# Mutating a minibinder against a bacterial uracil-DNA glycosylase-like protein

The target was a bacterial protein containing a uracil-DNA glycosylase-like domain, and the binder was a 68-residue minibinder.

Target sequence: MSTQWFTDRPKLFADPAACAARTKQLREPHIAPLTAFVEALRAQVGPDLSIPNFDPWDGGIDADILYLLEAPGPKAVLSGFISRNNPDETAKNFFELNAEAKVPRKRTVTWNIVPWYIGDGKHVRSANRADLRAGIRELPRLFSLLPRLRAVVLVGRKAEQARSEVRDLIPKVTIFDCPHPSPQFVNIDPANRRRILNVLRDIASLTVSTASAQGMSLMPPASRARVELRGNRQALPRILLGL

Starting binder sequence: NLEKEIEENKDDFKTEASFRSFVSQYAFDNGLPIDIYDEPSPIDEVVELFSDEEKKIIKDFLEKFKNQ

Computed backbone of the complex, before any changes:
């Protein structure tokens, strides 16, 4: 009797069999506490709000990098997962950018500031301040489940609005700002793609030297200071200005 | 406010593509019905999401790139 095998690829969740197989992994040790967090959150907010699961193919509680986006998209609701394998174009870009930057998938966990879907079933609306405030209240419990966390990446301008609250909750973790990987931004302007890629490459470098990989890390603090100056790394215009 | 944000970011608009990307980002951030999960919308369709005053501001700025 053969076991069905799935190759990790963009849009894998266009195949319902892939979604079903991923669902069978929800109780694996690295993800089970996050699955329980989602189940408790669903019980708290009621059945009218859709909250997708954390993805078992990501690092779960073993991750030292957390990506925080704004809110679940429609394809995440349909697949049941917050996943770079979702069949939308934003997930495809996120998959490809992480692969190109060589960020190990098992070092990462992906979530949203607003855990529940806020759209109308066809379209995503932008989170307003009340949505963000409601979602932020759940972050302390999530952070307590991520003991190895070294970096939080705020992905997109809506997630960036939570920076002060995230910093207050986890003051010892490095916070990165990253442009949103939407095709509306990345595919229109190649400079946006390069900015995302540069952030992800800095994150990949940081994880080589972090305390969460204690037998393998030697020099973590310099990478964090470099990342906090990244906004000025786009200052190639300084060179062009003939200083 | 669109005009203020254009002024604050105008030095970053080195190409039409960079301005178009900004317009799409602004639309999403302000609750206009742009789908951030699909392929890029044509700029004319994105512009139609805005008020008449904002459309004029966007169209006037786009004209700056036509003779580059």
């Amino acid at each position: 009797m053969s076991t069905q095998w799935f190759t990790d690829r963009p849009k894998l969740f266009a195949d319902p069999a892939a979604c079903a197989a991923r669902t069978k992994q929800l109780r694996e040790p690295h993800i089970a506490p996050l699955t329980a967090f989602v189940e408790a959150l669903r019980a708290q907010v009621g059945p009218d709000l859709s909250i997708p699961n954390f993805d078992p193919w990501d690092g779960g509680i073993d991750a030292d990098i957390l990506y925080l986006l704004e809110a679940p998209g429609p394809k995440a609701v349909l697949s049941g997962f917050i996943s770079r394998n979702n069949p939308d174009e934003t997930a495809k870009n996120f998959f490809e950018l992480n692969a190109e930057a060589k960020v190990p998938r098992k070092r990462t966990v992906t979530w949203n500031i607003v855990p529940w879907y806020i759209g109308d079933g066809k379209h995503v609306r932008s989170a307003n301040r009340a949505d963000l405030r409601a979602g932020i209240r759940e972050l302390p419990r999530l952070f307590s489940l991520l003991p190895r966390l070294r970096a939080v990446v705020l992905v997109g301008r809506k997630a960036e609005q939570a920076r002060s609250e995230v910093r207050d909750l986890i003051p010892k973790v490095t916070i990165f700002d990253c442009p949103h990987p939407s095709p509306q931004f990345v595919n229109i302007d190649p400079a946006n793609r390069r900015r995302i890629l540069n952030v992800l490459r800095d994150i990949a470098s940081l994880t080589v030297s972090t305390a969460s990989a204690q037998g393998m890390s030697l020099m973590p603090p310099a990478s964090r200071a470099r990342v906090e100056l990244r906004g000025n790394r786009q200052a190639l215009p300084r060179i062009l200005l003939g200083l | 406010n669109l005009e203020k944000e254009i002024e604050e970011n105008k030095d970053d608009f080195k190409t039409e593509a960079s301005f178009r990307s900004f317009v799409s980002q602004y639309a999403f951030d302000n609750g206009l019905p742009i789908d951030i999960y699909d392929e890029p919308s044509p700029i004319d369709e994105v512009v139609e999401l805005f008020s008449d005053e904002e459309k004029k501001i966007i169209k006037d700025f786009l004209e700056k790139f036509k003779n580059q």

The site included two neighbouring stretches of the target, E70–P74 and D88–T90, along with V124–S126, the basic pair R157 and K158, and the loop and helix residues from H180 to N192. The binder presented its second helix and the loop that follows it. All structures and outcomes here were computed from models of the complex, with nothing measured experimentally.

Each mutant was made from the best design so far, called the baseline, and compared with it.

## Q25Y

Binder Q25, in helix 2, rested against target R157 and F185. Replacing it with tyrosine was predicted to be neutral. The ring kept both neighbours and also reached target H180, so there seemed to be room for a larger residue, but no reward for the added contact. The starting design remained the baseline.

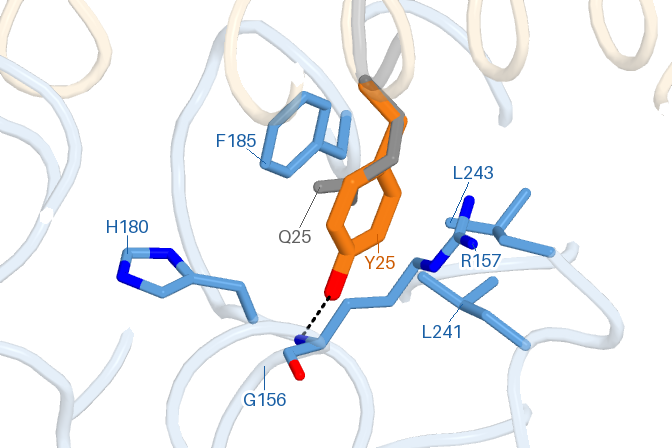
Q25Y near target R157, H180 and F185, with the old side chain in gray, the new one in orange and target residues in blue. In every panel, a dashed line is a polar contact in that particular model; the text follows the consensus of the predictions, so the two can differ.

## D38S

In the binder loop, D38 only grazed target E89, P183 and Q184. The serine mutant ranked better. S38 donated or accepted a hydrogen bond with Q184, and the mutation also removed a negative charge near the acidic E89. Either effect could have contributed. D38S entered the baseline.

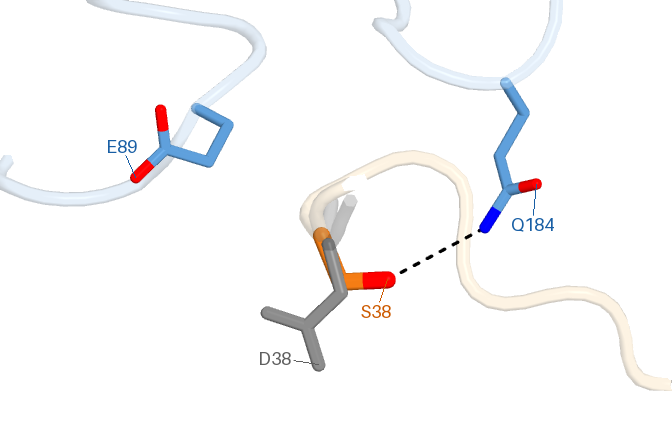
D38S beside target E89 and Q184.

## E5M/P40E

Binder E5, in helix 1, had no stable contact with the target, whereas P40 in the loop lay against target P183, N187 and I188. Together the mutations were predicted to be strongly deleterious, and no reliable complex was obtained. Exchanging a rigid, nonpolar ring for a flexible acid at the interface was the likelier cause, although E5M was never tested separately. Neither was kept.

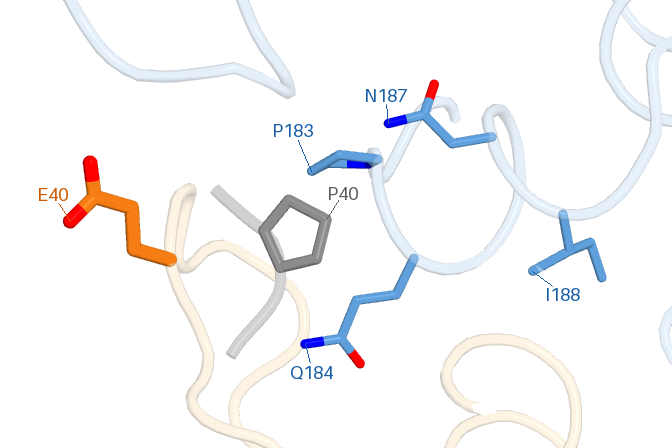
P40E with target P183, Q184, N187 and I188.

## F22I

F22 belonged to binder helix 2 but made no lasting contact with the target. Isoleucine here was expected to reduce affinity. It made no lasting contact either, yet the adjacent S21 lost its hydrogen bond to the backbone of target F185. The smaller, β-branched residue may have altered the binder's own packing and shifted the helix. F22 stayed.

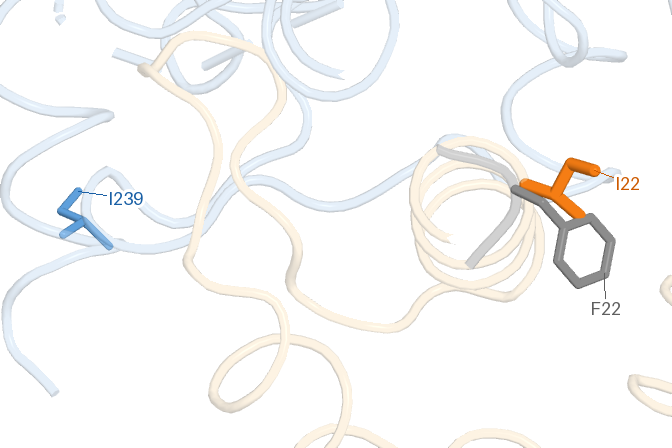
F22I with target I239.

## S21W/F28Y

Both positions lay in binder helix 2. S21 hydrogen-bonded to target N192 and the F185 backbone, while F28 packed against E70, S126 and F185 and formed a backbone hydrogen bond with S126. The double mutant ranked far worse and was discarded. It gave no trustworthy binding arrangement. Tryptophan may have been too bulky for the space serine occupied, but this mutant alone could not separate the two mutations.

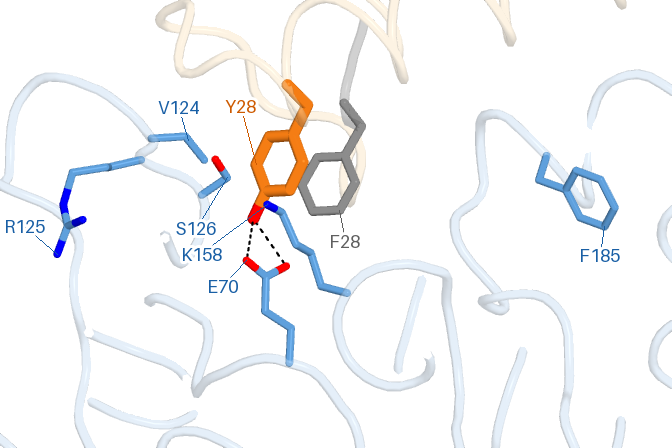
F28Y, one of the two mutations, among target E70, S126 and F185.

## E39Q

Binder loop residue E39 touched target E89, placing two negative charges together, and made a backbone hydrogen bond to Q184. The change to glutamine left the ranking essentially unchanged. Q39 preserved those contacts and gained a hydrogen bond to E89, which suggested that the apparent repulsion had cost little, perhaps because water screened it. The baseline retained E39.

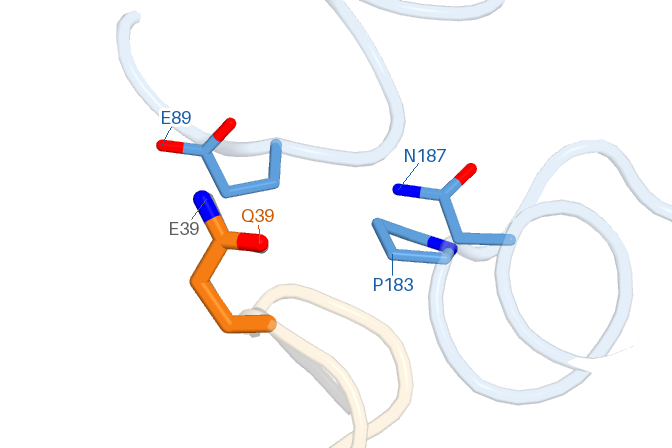
E39Q near target E89, P183 and N187.

## F28Q

This mutation replaced the binder's aromatic ring against target E70, S126 and F185 with a polar amide. It was expected to reduce affinity greatly, and the mutant could not be placed on the target with confidence. Although glutamine can form hydrogen bonds, it probably could not replace the broad, rigid packing surface of the ring. It was not adopted.

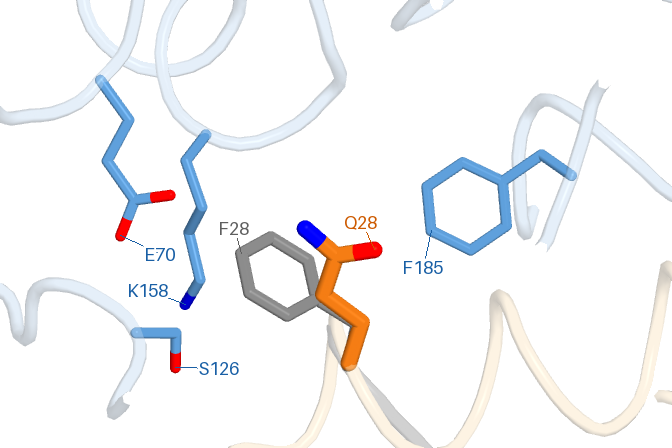
F28Q, laid onto the earlier design's pose, with target E70, S126, K158 and F185.

## I36P

In the binder loop, I36 made backbone hydrogen bonds to target T90 and S182 and packed against S182 and F185. Proline was predicted to be deleterious. P36 touched V124 and kept the S182 bond but lost the one to T90. Elsewhere, binder S38 and E39 gained hydrogen bonds while S21, S24 and S41 lost contacts. Proline lacks an amide hydrogen and restricts the backbone, so it plausibly disturbed the loop's fit. I36 was retained.

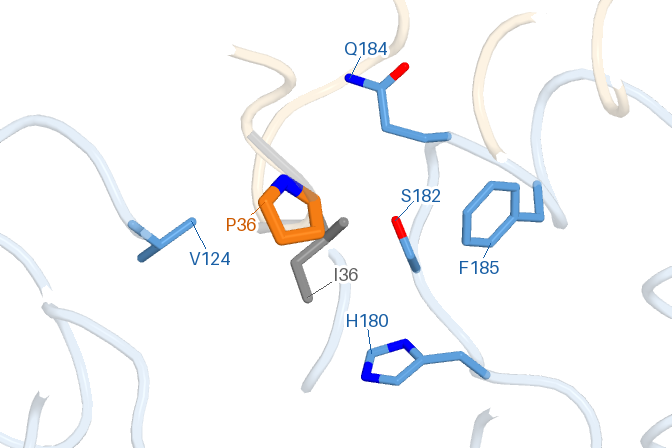
I36P with target V124, S182, Q184 and F185.

## D12S/D29E

Binder D12, in helix 1, had no persistent target contact, and D29, in helix 2, formed a salt bridge with target R157. This pair of mutations was predicted to be neutral. S12 remained uninvolved, and E29 maintained the salt bridge while adding packing against R157, though binder I36 lost touch with F185. The flexible arginine apparently accommodated either acid. The baseline did not change.

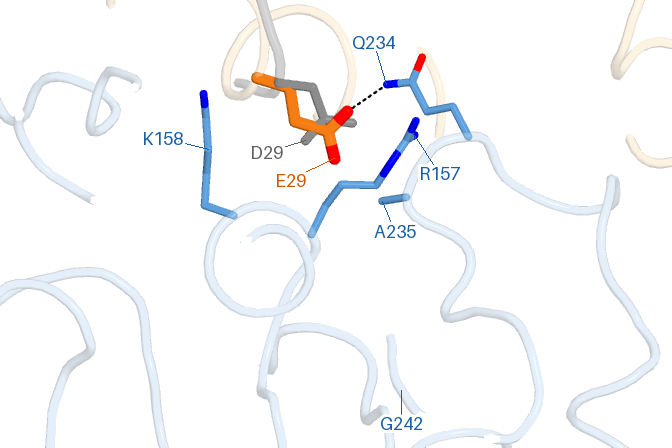
D29E beside target R157 and K158.

## D35E

Binder loop residue D35 formed a backbone hydrogen bond with target Q184. Lengthening it to glutamate made the design rank far worse, with no dependable model of the complex. That contact did not explain so large an effect. Aspartate often stabilizes turns by bonding to nearby backbone, and glutamate may have failed in such a role. D35 stayed.

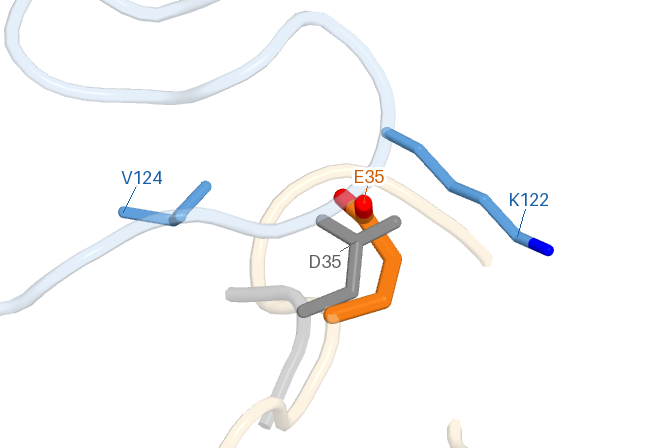
D35E near target K122 and V124.

## S21A

This mutation removed the hydroxyl from binder S21, the helix 2 residue bonded to target N192 and the F185 backbone. The mutant was expected to have reduced affinity. A21 packed against I188 but made neither hydrogen bond, and binder Y37 lost contact with T90. A small nonpolar contact was apparently a poor exchange for the polar ones, and serine was kept.

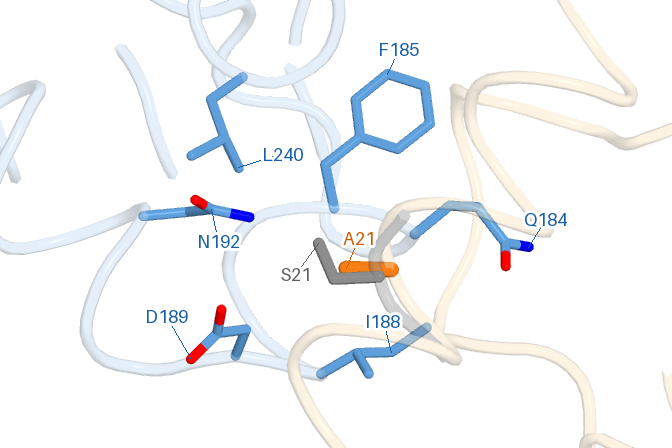
S21A with target F185, I188 and N192.

## A17G

Binder A17, in helix 2, lightly brushed target I188 and D189. The glycine mutant ranked worse and was set aside. G17 remained in marginal contact with both and also grazed N192. In the binder loop, S38 and E39 gained hydrogen bonds, while S41 lost one to Q184. Since little changed at position 17, glycine's tendency to destabilize helices was a plausible explanation.

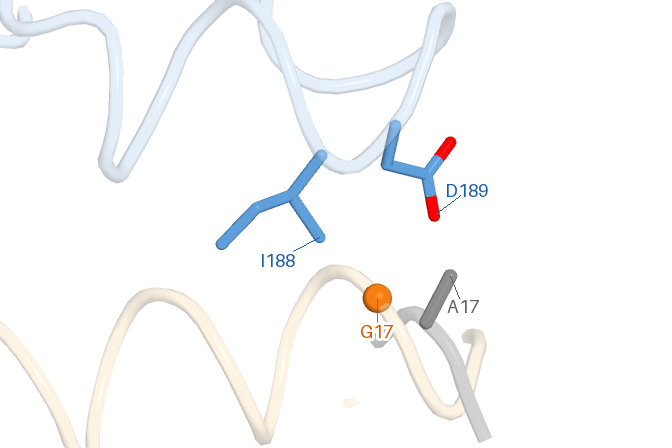
A17G next to target I188 and D189.

## S38N/S41I

Both binder loop serines hydrogen-bonded to target Q184, and S41 also did so through a backbone bond. The combination was predicted to be neutral. N38 merely skimmed E89 and P183, and I41 kept only the backbone bond. Binder P40 gained packing against Q184, but D35 and E39 lost their backbone bonds to it. Opposing effects could have cancelled, though the pair could not establish this. Neither mutation was carried forward.

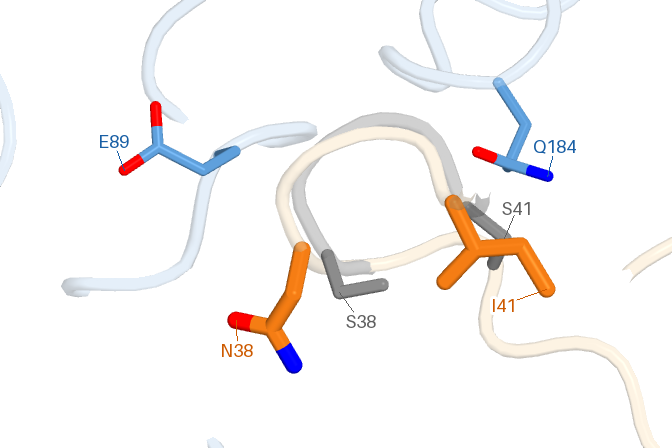
S38N/S41I with target E89 and Q184.

## F28Y

Here binder F28, lying against target E70, S126 and F185, was changed to tyrosine on its own. The mutation was predicted to be beneficial. Y28 retained the packing and the backbone bond to S126 and added a hydrogen bond to E70. Unlike glutamine, tyrosine supplied a polar group without giving up the ring, which probably accounted for the gain. This also pointed to S21W as the main problem in the earlier double mutant. F28Y joined D38S in the baseline.

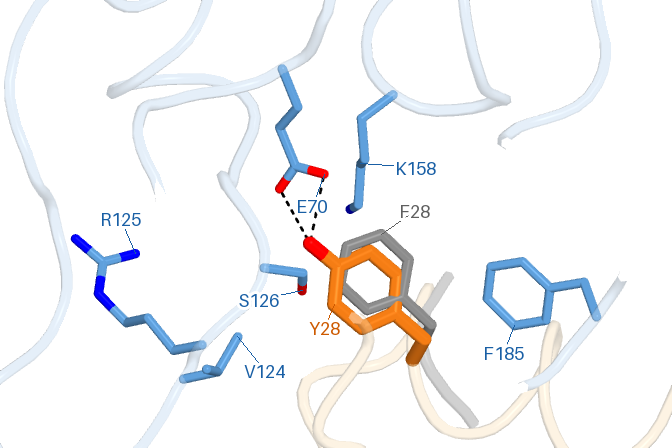
F28Y among target E70, R125, S126 and F185.

## Y37N

Binder loop residue Y37 packed against target G73, P74, D88 and V124, and its backbone bonded to that of E89. With asparagine, the design ranked worse. N37 preserved the backbone bond and hydrogen-bonded to T90, but the ring's packing disappeared. Binder S38 and S41 also lost side-chain bonds to Q184, although S38 gained a backbone one, and Y28 lost contact with F185. Filling this patch seemed to matter more than adding a polar contact, and Y37 stayed.

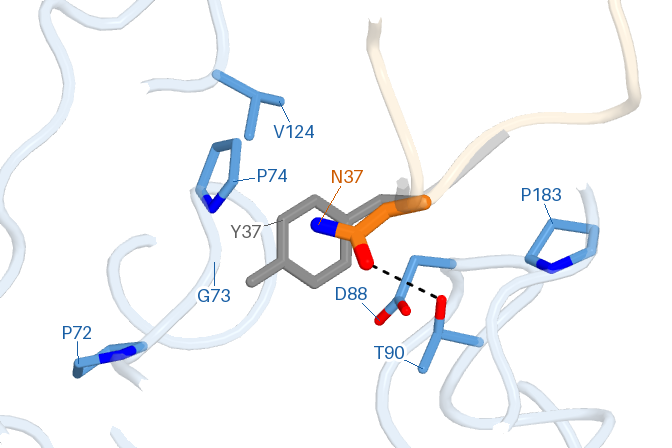
Y37N with target G73, P74, D88, T90 and V124.

## Q25M/S41I

Binder Q25, in helix 2, lay against target R157 and F185, while S41, in the loop, made side-chain and backbone hydrogen bonds to Q184. Together these mutations were expected to enhance affinity. M25 packed against Q184 and F185, and I41 packed against Q184 while keeping the backbone bond. Binder S21 gained contact with I188 and S38 a backbone bond to Q184, whereas S24, Y28 and I34 each lost a packing contact. Nonpolar enclosure of Q184 may have helped, but neither mutation was tested alone. Both were kept.

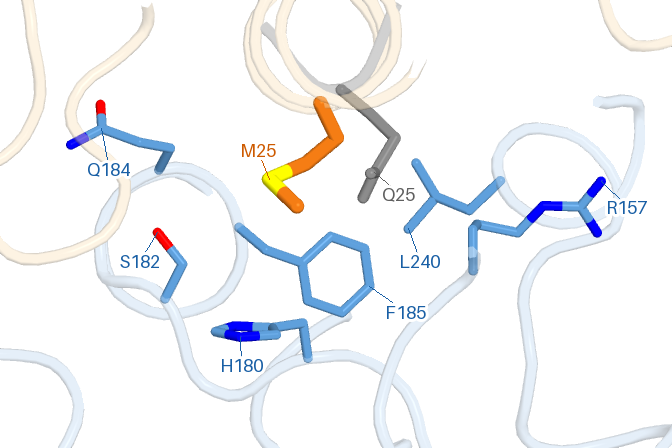
Q25M near target R157, Q184 and F185.

## What the target wants from a binder

The best design was Q25M/F28Y/D38S/S41I. It ranked far better than the starting design, and its interface was predicted with confidence.

Final binder sequence: NLEKEIEENKDDFKTEASFRSFVSMYAYDNGLPIDIYSEPIPIDEVVELFSDEEKKIIKDFLEKFKNQ

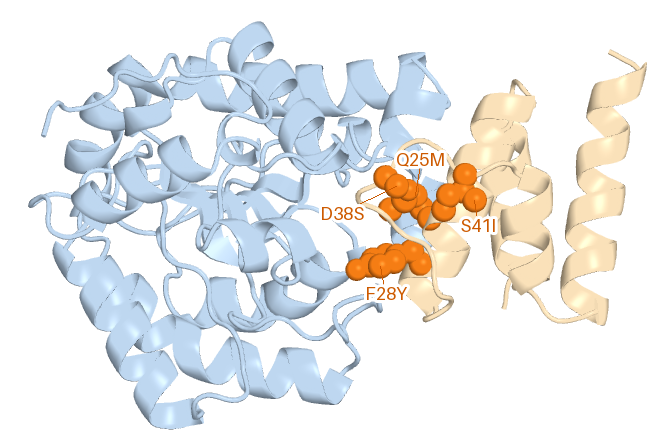
The final complex, with the target in pale blue, the binder in pale orange and the side chains that differ from the start as orange spheres.

The predictions favored two aromatic anchors on the binder: tyrosine at 28, packing on target S126 and hydrogen-bonding to E70, and tyrosine at 37, covering G73, P74, D88 and V124. They also favored serine at 21, small and able to bond to target N192, and an acid at 29 was compatible with R157 at either length.

The binder loop from 35 to 41 carried much of the remaining interface, with repeated backbone bonds to target Q184. The preferred loop had aspartate at 35, isoleucine at 36, serine rather than aspartate at 38, and proline at 40 against P183, N187 and I188, although that proline was changed only in a double mutant. Methionine at 25 and isoleucine at 41 were favored as a pair around Q184.

The changes to avoid, according to the predictions, were amides in place of either aromatic anchor, loss of the hydroxyl or probably added bulk at 21, and mutations likely to disturb the binder's shape, such as A17G, F22I, D35E and I36P.